Side-chain substitutions in a minibinder against a toxin

The target is a toxin, possibly a single domain of it: MKKKIVWDEAKNQLLKEQRGICFEEILQVIEEGGILNIYKHPNTEKYPNQKMVEVLFNKYVWVIPFVENEDEIFFKTAFPSRKAMKKIKE

The starting design is an 88-residue minibinder: MLTIEEAIAILIRLLENGEFSVDSSTLSVIRQLQNKLKREYPSWGKDFNAIVDAWKQSVKFGDEATADHVQIAIKDFLQDLDEELKSQ

The predicted pose of the binder on its target:
Amino acid sequence: MKKKIVWDEAKNQLLKEQRGICFEEILQVIEEGGILNIYKHPNTEKYPNQKMVEVLFNKYVWVIPFVENEDEIFFKTAFPSRKAMKKIKE
Amino acid sequence: MLTIEEAIAILIRLLENGEFSVDSSTLSVIRQLQNKLKREYPSWGKDFNAIVDAWKQSVKFGDEATADHVQIAIKDFLQDLDEELKSQ
Repeated sequence: MKKKIVWDEAKNQLLKEQRGICFEEILQVIEEGGILNIYKHPNTEKYPNQKMVEVLFNKYVWVIPFVENEDEIFFKTAFPSRKAMKKIKE
Repeated sequence: MLTIEEAIAILIRLLENGEFSVDSSTLSVIRQLQNKLKREYPSWGKDFNAIVDAWKQSVKFGDEATADHVQIAIKDFLQDLDEELKSQ
């Protein structure tokens, strides 16, 4: 990636404690080429810079909402997706 | 009180009507579904808890775009769960 990737460390700590994944692990998967999909927010007029990236981590698909500007990508959170898991099993 | 199927139907209706929020009635239905899934479908329950936590956190931090994204994922989850239960 050309842009600097950042996140809120307090949110990262909550993610580690509550969901067993962290943004460092997500970044590593992305650097290894493990992006499954990227898509925009359905309301692009209201949220033009909000996107989601799907990554495969520990045999499960995780979705990471993020905001992108010219200089940075900002990871907001991460959650599992059964819908995306069904797609890769096809 | 609520069955799994009733809780799913209520939450989907709230999501479709734009009424899904951190109010006490919505949170009560969410908690009832979480409790039932923990007992009866723990793998689904774990996923639901993670998505709900992401939503609550986004709302708490005023991240409207992320909260809206996660609500879409909640609806998808509920529809997938409903389909799974009907196939059994």

The site on the target combines basic residues (K11, R19, K46, K76, R82, K83, K86) with aromatic and nonpolar ones, including H41, P42, Y47, M52, F79 and P80. The binder meets it with helix 3, helix 4 and the loop between them. Nothing here is measured in the laboratory: structures and binding effects alike are a model's predictions. Every substitution is in the binder, and each variant is built from and compared with the working design, the best one so far.

Q: What does D76→E do in helix 4?

A: Predicted affinity stays about the same, and D76 is retained. Aspartate lies against target K83 and forms a salt bridge with it. The longer glutamate gives up the packing but keeps the bridge, so either acid seems to serve.

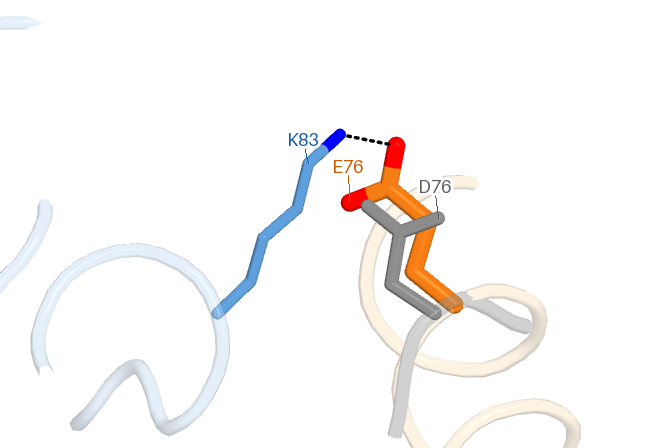
D76→E beside target K83, with the old side chain in gray, the new one in orange and target residues in blue. Only one of the repeated predictions is pictured each time, with dashes for its possible hydrogen bonds; the text counts only contacts that most of the models share.

Q: How does E64→P, at the start of helix 4, fare?

A: The variant is about as likely to bind, by the model, so E64 stays. Proline loses glutamate's salt bridge to target K46 and hydrogen bond to target Y47, only grazing that ring. Binder D68 also loses its hydrogen bond to target H41. These bonds may be worth little, or proline's suitability for a helix start may offset them.

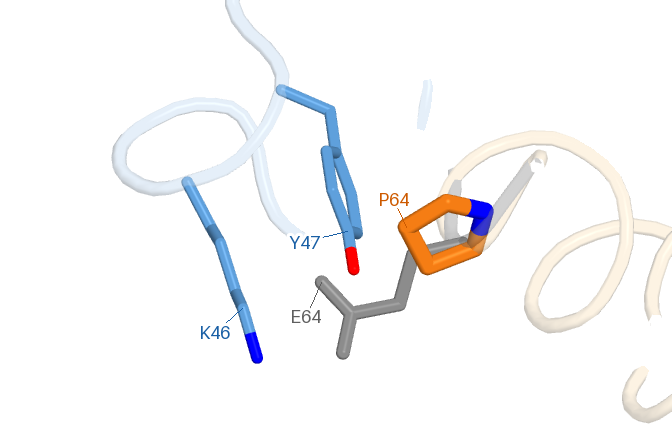
E64→P with target K46 and Y47.

Q: What follows from A65→L, early in helix 4?

A: It is expected to reduce affinity. Alanine nestles against target Y47 and Q50 while its backbone hydrogen-bonds to target H41. Leucine keeps only the Y47 contact, and neighboring binder residues E64 and T66 lose polar bonds. Despite gains elsewhere, the added bulk seems to unseat this end of the helix.

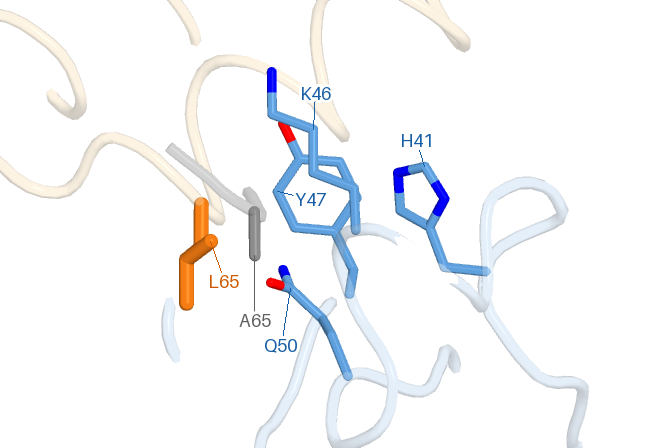
A65→L with target H41, K46, Y47 and Q50.

Q: And A65→W at the same position?

A: The model finds this variant far less likely to bind. It yields no reliable bound arrangement, so new contacts cannot be described. Plausibly, the indole cannot fit where alanine sits against target Y47 and Q50.

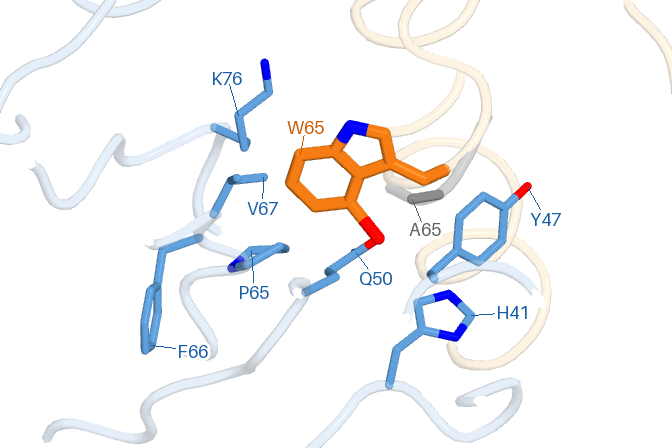
A65→W amid target residues including H41, Y47, Q50 and K76.

Q: What happens when A65→E and F77→L are combined in helix 4?

A: Together they are expected to reduce affinity. Glutamate still touches target Y47 and Q50, but the backbone bond to target H41 disappears again. Leucine loses phenylalanine's contact with target R82. Either loss could matter, and neither substitution is kept.

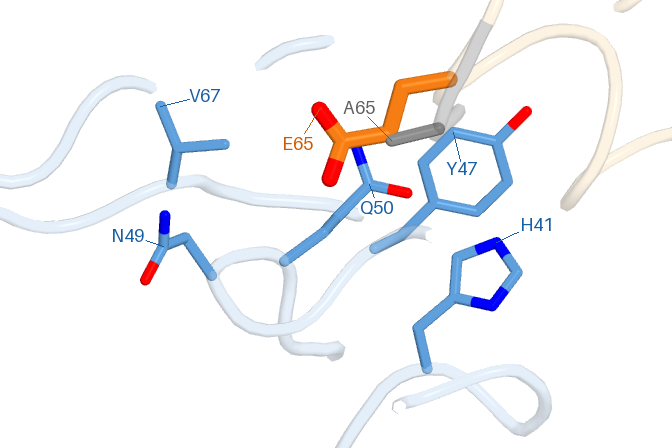
A65→E with target H41, Y47, N49, Q50 and V67.

Q: How does the design respond to T66→E in helix 4?

A: It becomes less likely to bind, by the model. Threonine hydrogen-bonds to target Q50 and rests against target P65 and K76. Glutamate keeps K76 and gains a salt bridge to target K11, but leaves Q50 and P65, while binder D68 parts from target H41. The new charge pair apparently cannot replace the compact threonine's fit.

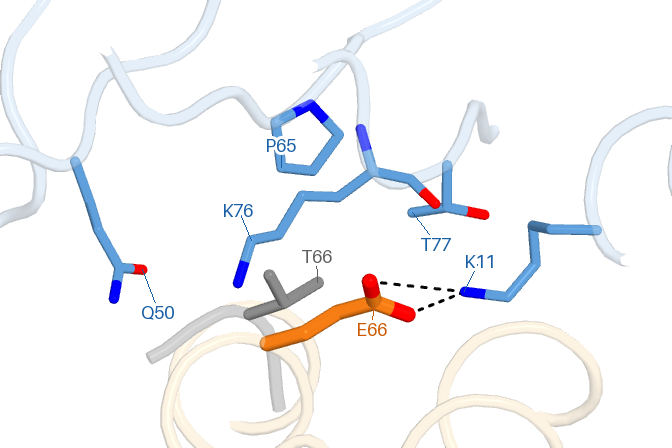
T66→E with target K11, Q50, P65, K76 and T77.

Q: What is the effect of F61→M in helix 3?

A: Little change in affinity is predicted, and F61 remains. The ring leans on target K11, whereas methionine finds no lasting partner, which suggests that this contact contributes little.

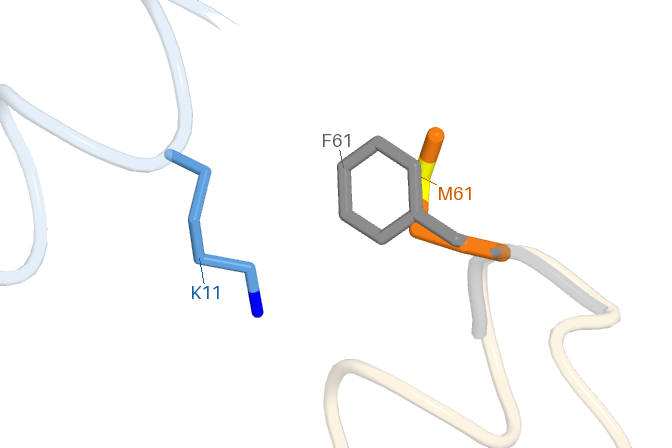
F61→M beside target K11.

Q: What does H69→Y do in helix 4?

A: It is expected to enhance affinity greatly, and the variant becomes the working design. Histidine contacts target H41, Q50, K51 and M52, with a hydrogen bond to Q50. Tyrosine keeps H41 and M52, extends to target Y39, P42 and F79, and hydrogen-bonds to Y39. Its larger ring probably fills this aromatic, partly nonpolar patch better, outweighing the loss of binder D63's salt bridge to target K76 and binder D68's contacts with target H41.

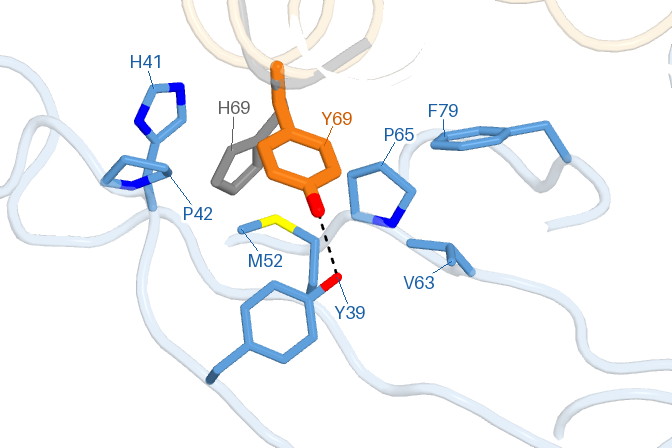
H69→Y amid target residues including Y39, H41, P42, M52 and F79.

Q: How does D53→N in helix 3 compare?

A: Binding is about equally likely, by the model, and D53 stays. Both side chains merely brush target Q18 and R19, so removing the charge appears to cost little.

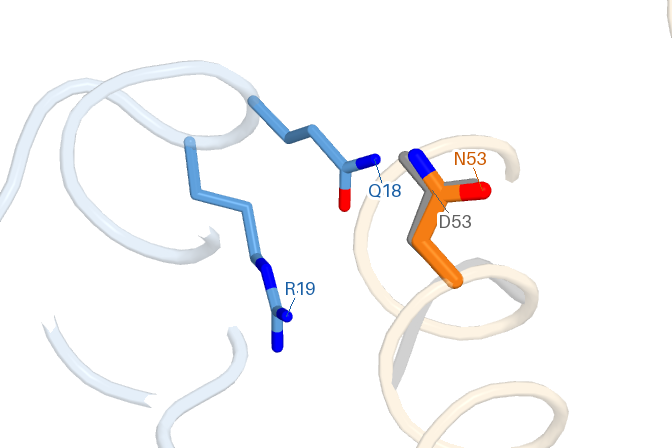
D53→N with target Q18 and R19.

Q: What comes of E64→V in helix 4?

A: Expected affinity holds steady, leaving the working design as it is. Valine still lies against target Y47 but cannot reproduce glutamate's hydrogen bond to it or the salt bridge to target K46. As with proline, those polar links look dispensable.

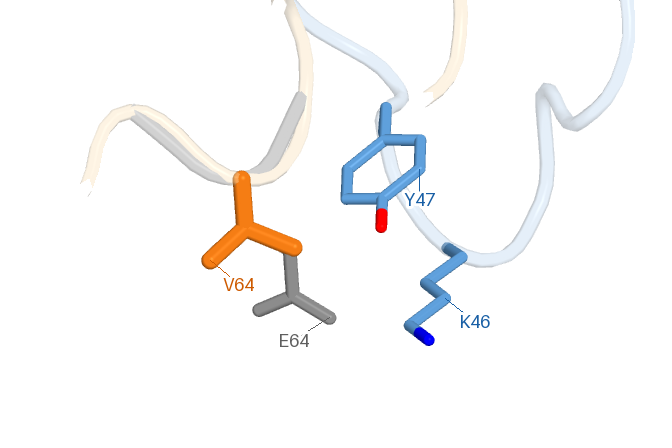
E64→V with target K46 and Y47.

Q: What about E83→D, late in helix 4?

A: The model predicts essentially no change, and E83 is retained. Glutamate only skims target K86 in this design, and the shorter aspartate has no persistent contact, so there seems little to lose.

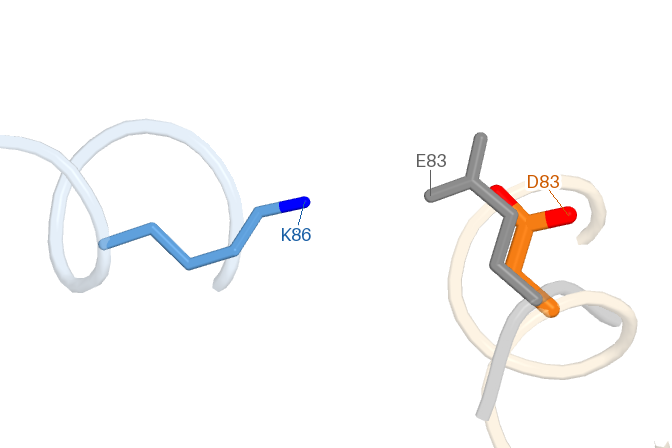
E83→D beside target K86.

Q: How does Q57→E in helix 3 fare?

A: This variant is more likely to bind, by the model, and E57 is carried forward. Glutamine touches target L14 and hydrogen-bonds to target R19. Glutamate keeps L14, makes a salt bridge with R19, and adds packing against target K11 and a hydrogen bond to target T77. A negative charge on a similar shape probably suits this basic patch, although binder D80 loses its bridge to target K86.

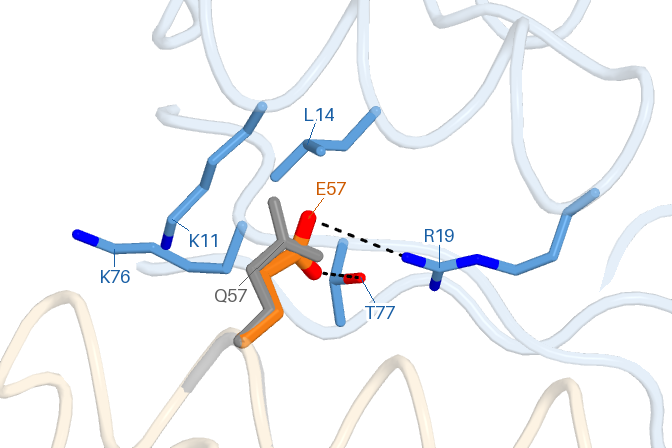
Q57→E with target K11, L14, R19, K76 and T77.

Q: What results from pairing A54→D in helix 3 with A65→G in helix 4?

A: The pair is expected to enhance affinity, and both enter the working design. Binder position 54 trades contact with target F79 for salt bridges to target K11 and R19 and a hydrogen bond to target T77. Glycine sheds alanine's packing but preserves the backbone bond to target H41. Binder E57 now bridges to target K11, and binder D63 regains its bridge to target K76. The charged network is an appealing explanation, but neither substitution is tested alone.

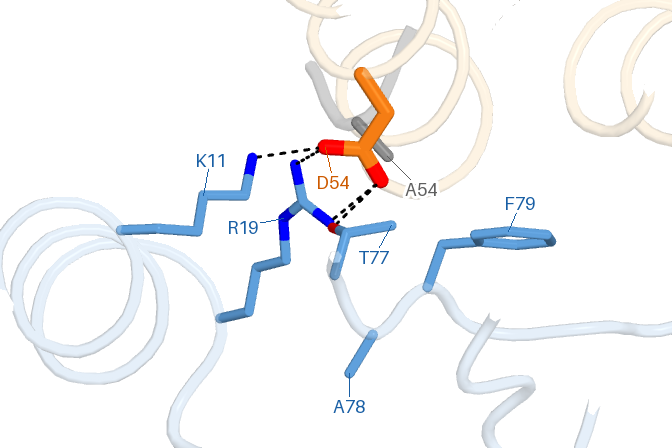
A54→D with target K11, R19, T77, A78 and F79.

Q: What do A50→Y and D54→N do together in helix 3?

A: They are expected to reduce affinity sharply. Tyrosine adds contacts with target W62, A78, F79 and P80, but alanine's backbone hydrogen bond to target R19 is gone. Asparagine keeps the bond to target T77 while losing the salt bridges to target K11 and R19. Lost charge, added bulk or both may be responsible, and the extra packing does not compensate.

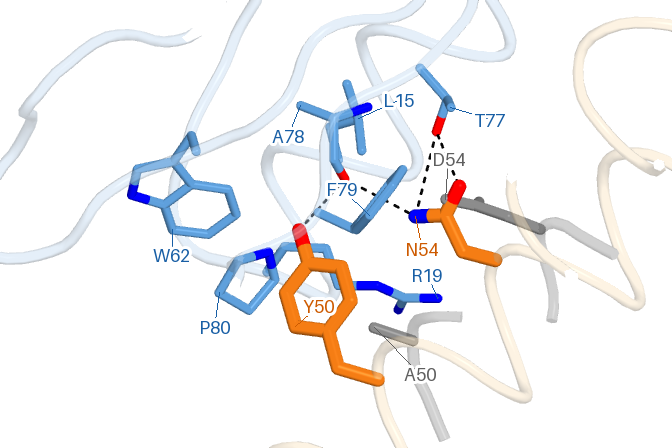
A50→Y and D54→N amid target residues including R19, W62, T77, A78 and F79.

Q: What is the outcome of D54→L alone?

A: By the model, binding becomes far less likely. Leucine touches target F79, as the original alanine does, but forfeits aspartate's bonds to target K11, R19 and T77. Binder S43 and A50 also lose hydrogen bonds. This suggests that a small acid suits the spot much better than a bulky hydrophobic group.

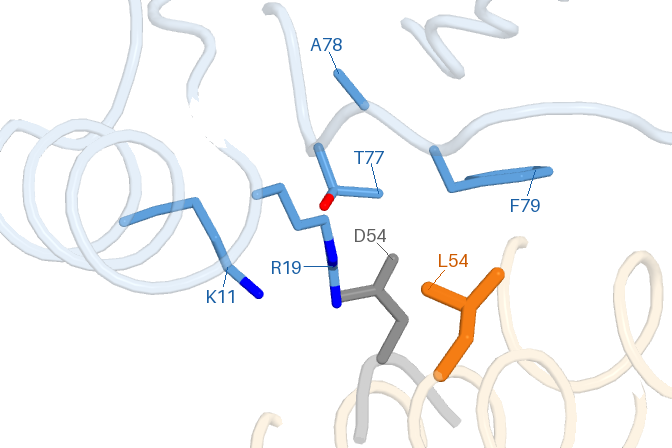
D54→L with target K11, R19, T77, A78 and F79.

Q: How does D47→I in helix 3 fare alongside D76→N in helix 4?

A: Reduced affinity is expected. Isoleucine lies against target P80 and R82 but lacks aspartate's salt bridge to R82 and hydrogen bond to target Y60. Asparagine loses the bridge to target K83. Each substitution removes an acid from a basic partner, so their shares of the effect cannot be separated.

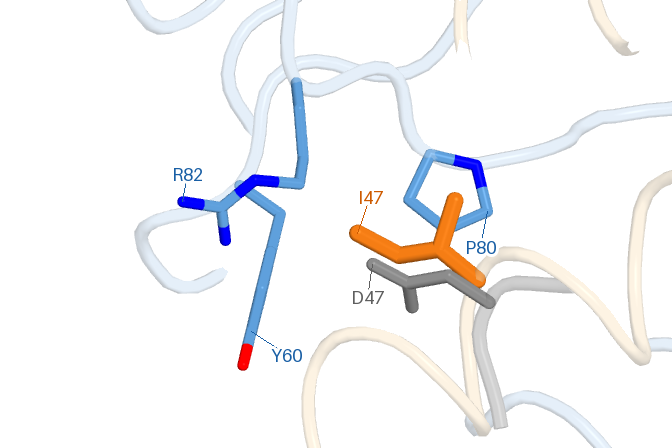
D47→I with target Y60, P80 and R82.

Q: And D47→S in helix 3 with E64→Q in helix 4?

A: The model rates this variant less likely to bind. Serine scarcely reaches target P80 and R82 and makes no bond to target Y60. Glutamine stays against target Y47 and adds a backbone hydrogen bond to it. Given the earlier tolerance at binder position 64, losing D47 is the likelier cause, though that remains an inference.

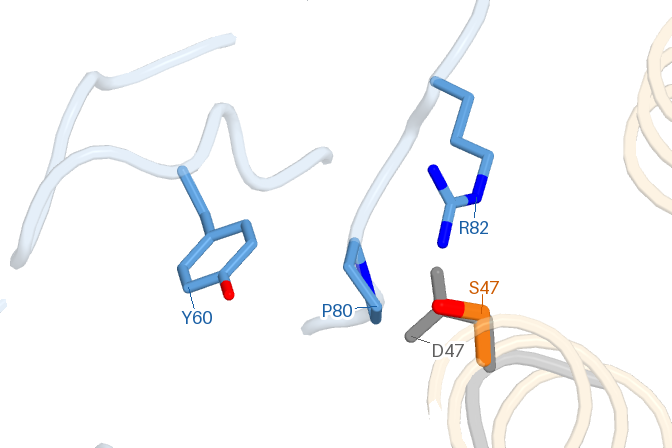
D47→S with target Y60, P80 and R82.

Q: What does D63→G do in the loop between helices 3 and 4?

A: It is expected to reduce affinity greatly. Aspartate forms a salt bridge with target K76, while glycine makes no stable contact, and binder D80 loses its hydrogen bond to the backbone of target K83. The bridge alone may not explain so large an effect, since the H69→Y variant does well without it. Glycine may also loosen the loop that positions the helices.

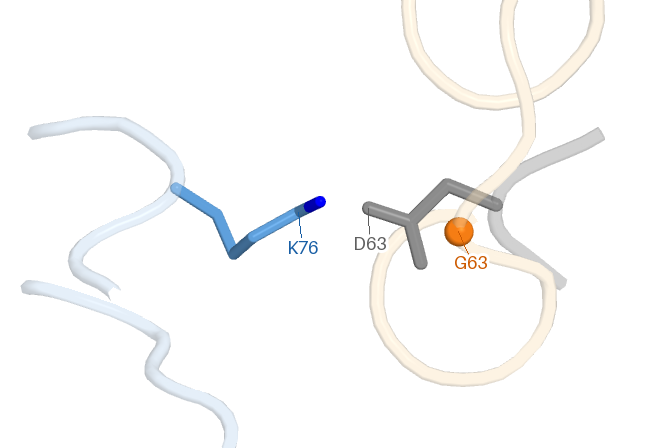
D63→G beside target K76.

The best design overall carries A54→D, Q57→E, A65→G and H69→Y. By the model, it is far more likely to bind than the starting design, and its interface is predicted with confidence.

Its sequence is: MLTIEEAIAILIRLLENGEFSVDSSTLSVIRQLQNKLKREYPSWGKDFNAIVDDWKESVKFGDEGTADYVQIAIKDFLQDLDEELKSQ

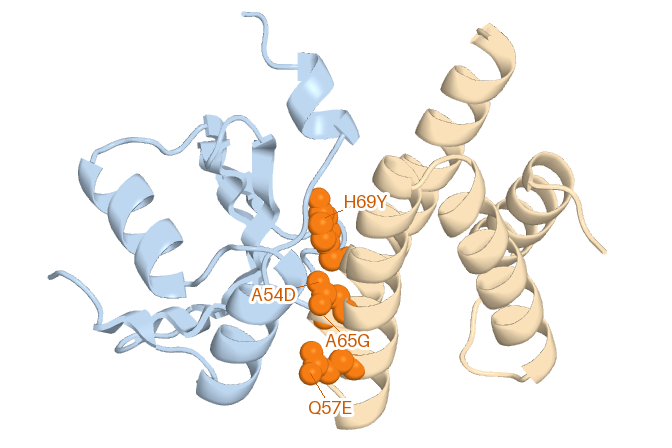
The whole final complex, with the target in pale blue, the binder in pale orange and side chains that differ from the start as orange spheres.

The predictions favor a binder that sets an aromatic anchor among well-placed acids. The anchor is tyrosine at binder position 69, which covers target P42, M52 and F79 and hydrogen-bonds to target Y39. Binder I51, I72 and A73 add nonpolar contacts, though they are untested. The favored acids are binder D54 and E57 at the patch formed by target K11, R19 and T77, binder D63 opposite target K76, and probably binder D47 opposite target Y60 and R82. At binder position 76, either acid pairs with target K83.

Early in helix 4, the predictions favor compact residues: glycine or alanine at binder position 65, whose backbone bonds to target H41, and threonine at 66, facing target Q50. Binder positions 53, 61, 64 and 83 tolerate the substitutions tried. The changes to avoid are larger side chains at 65, glutamate at 66, glycine at 63, and trading the charge at 54, and probably at 47, for a neutral side chain, even one that adds packing.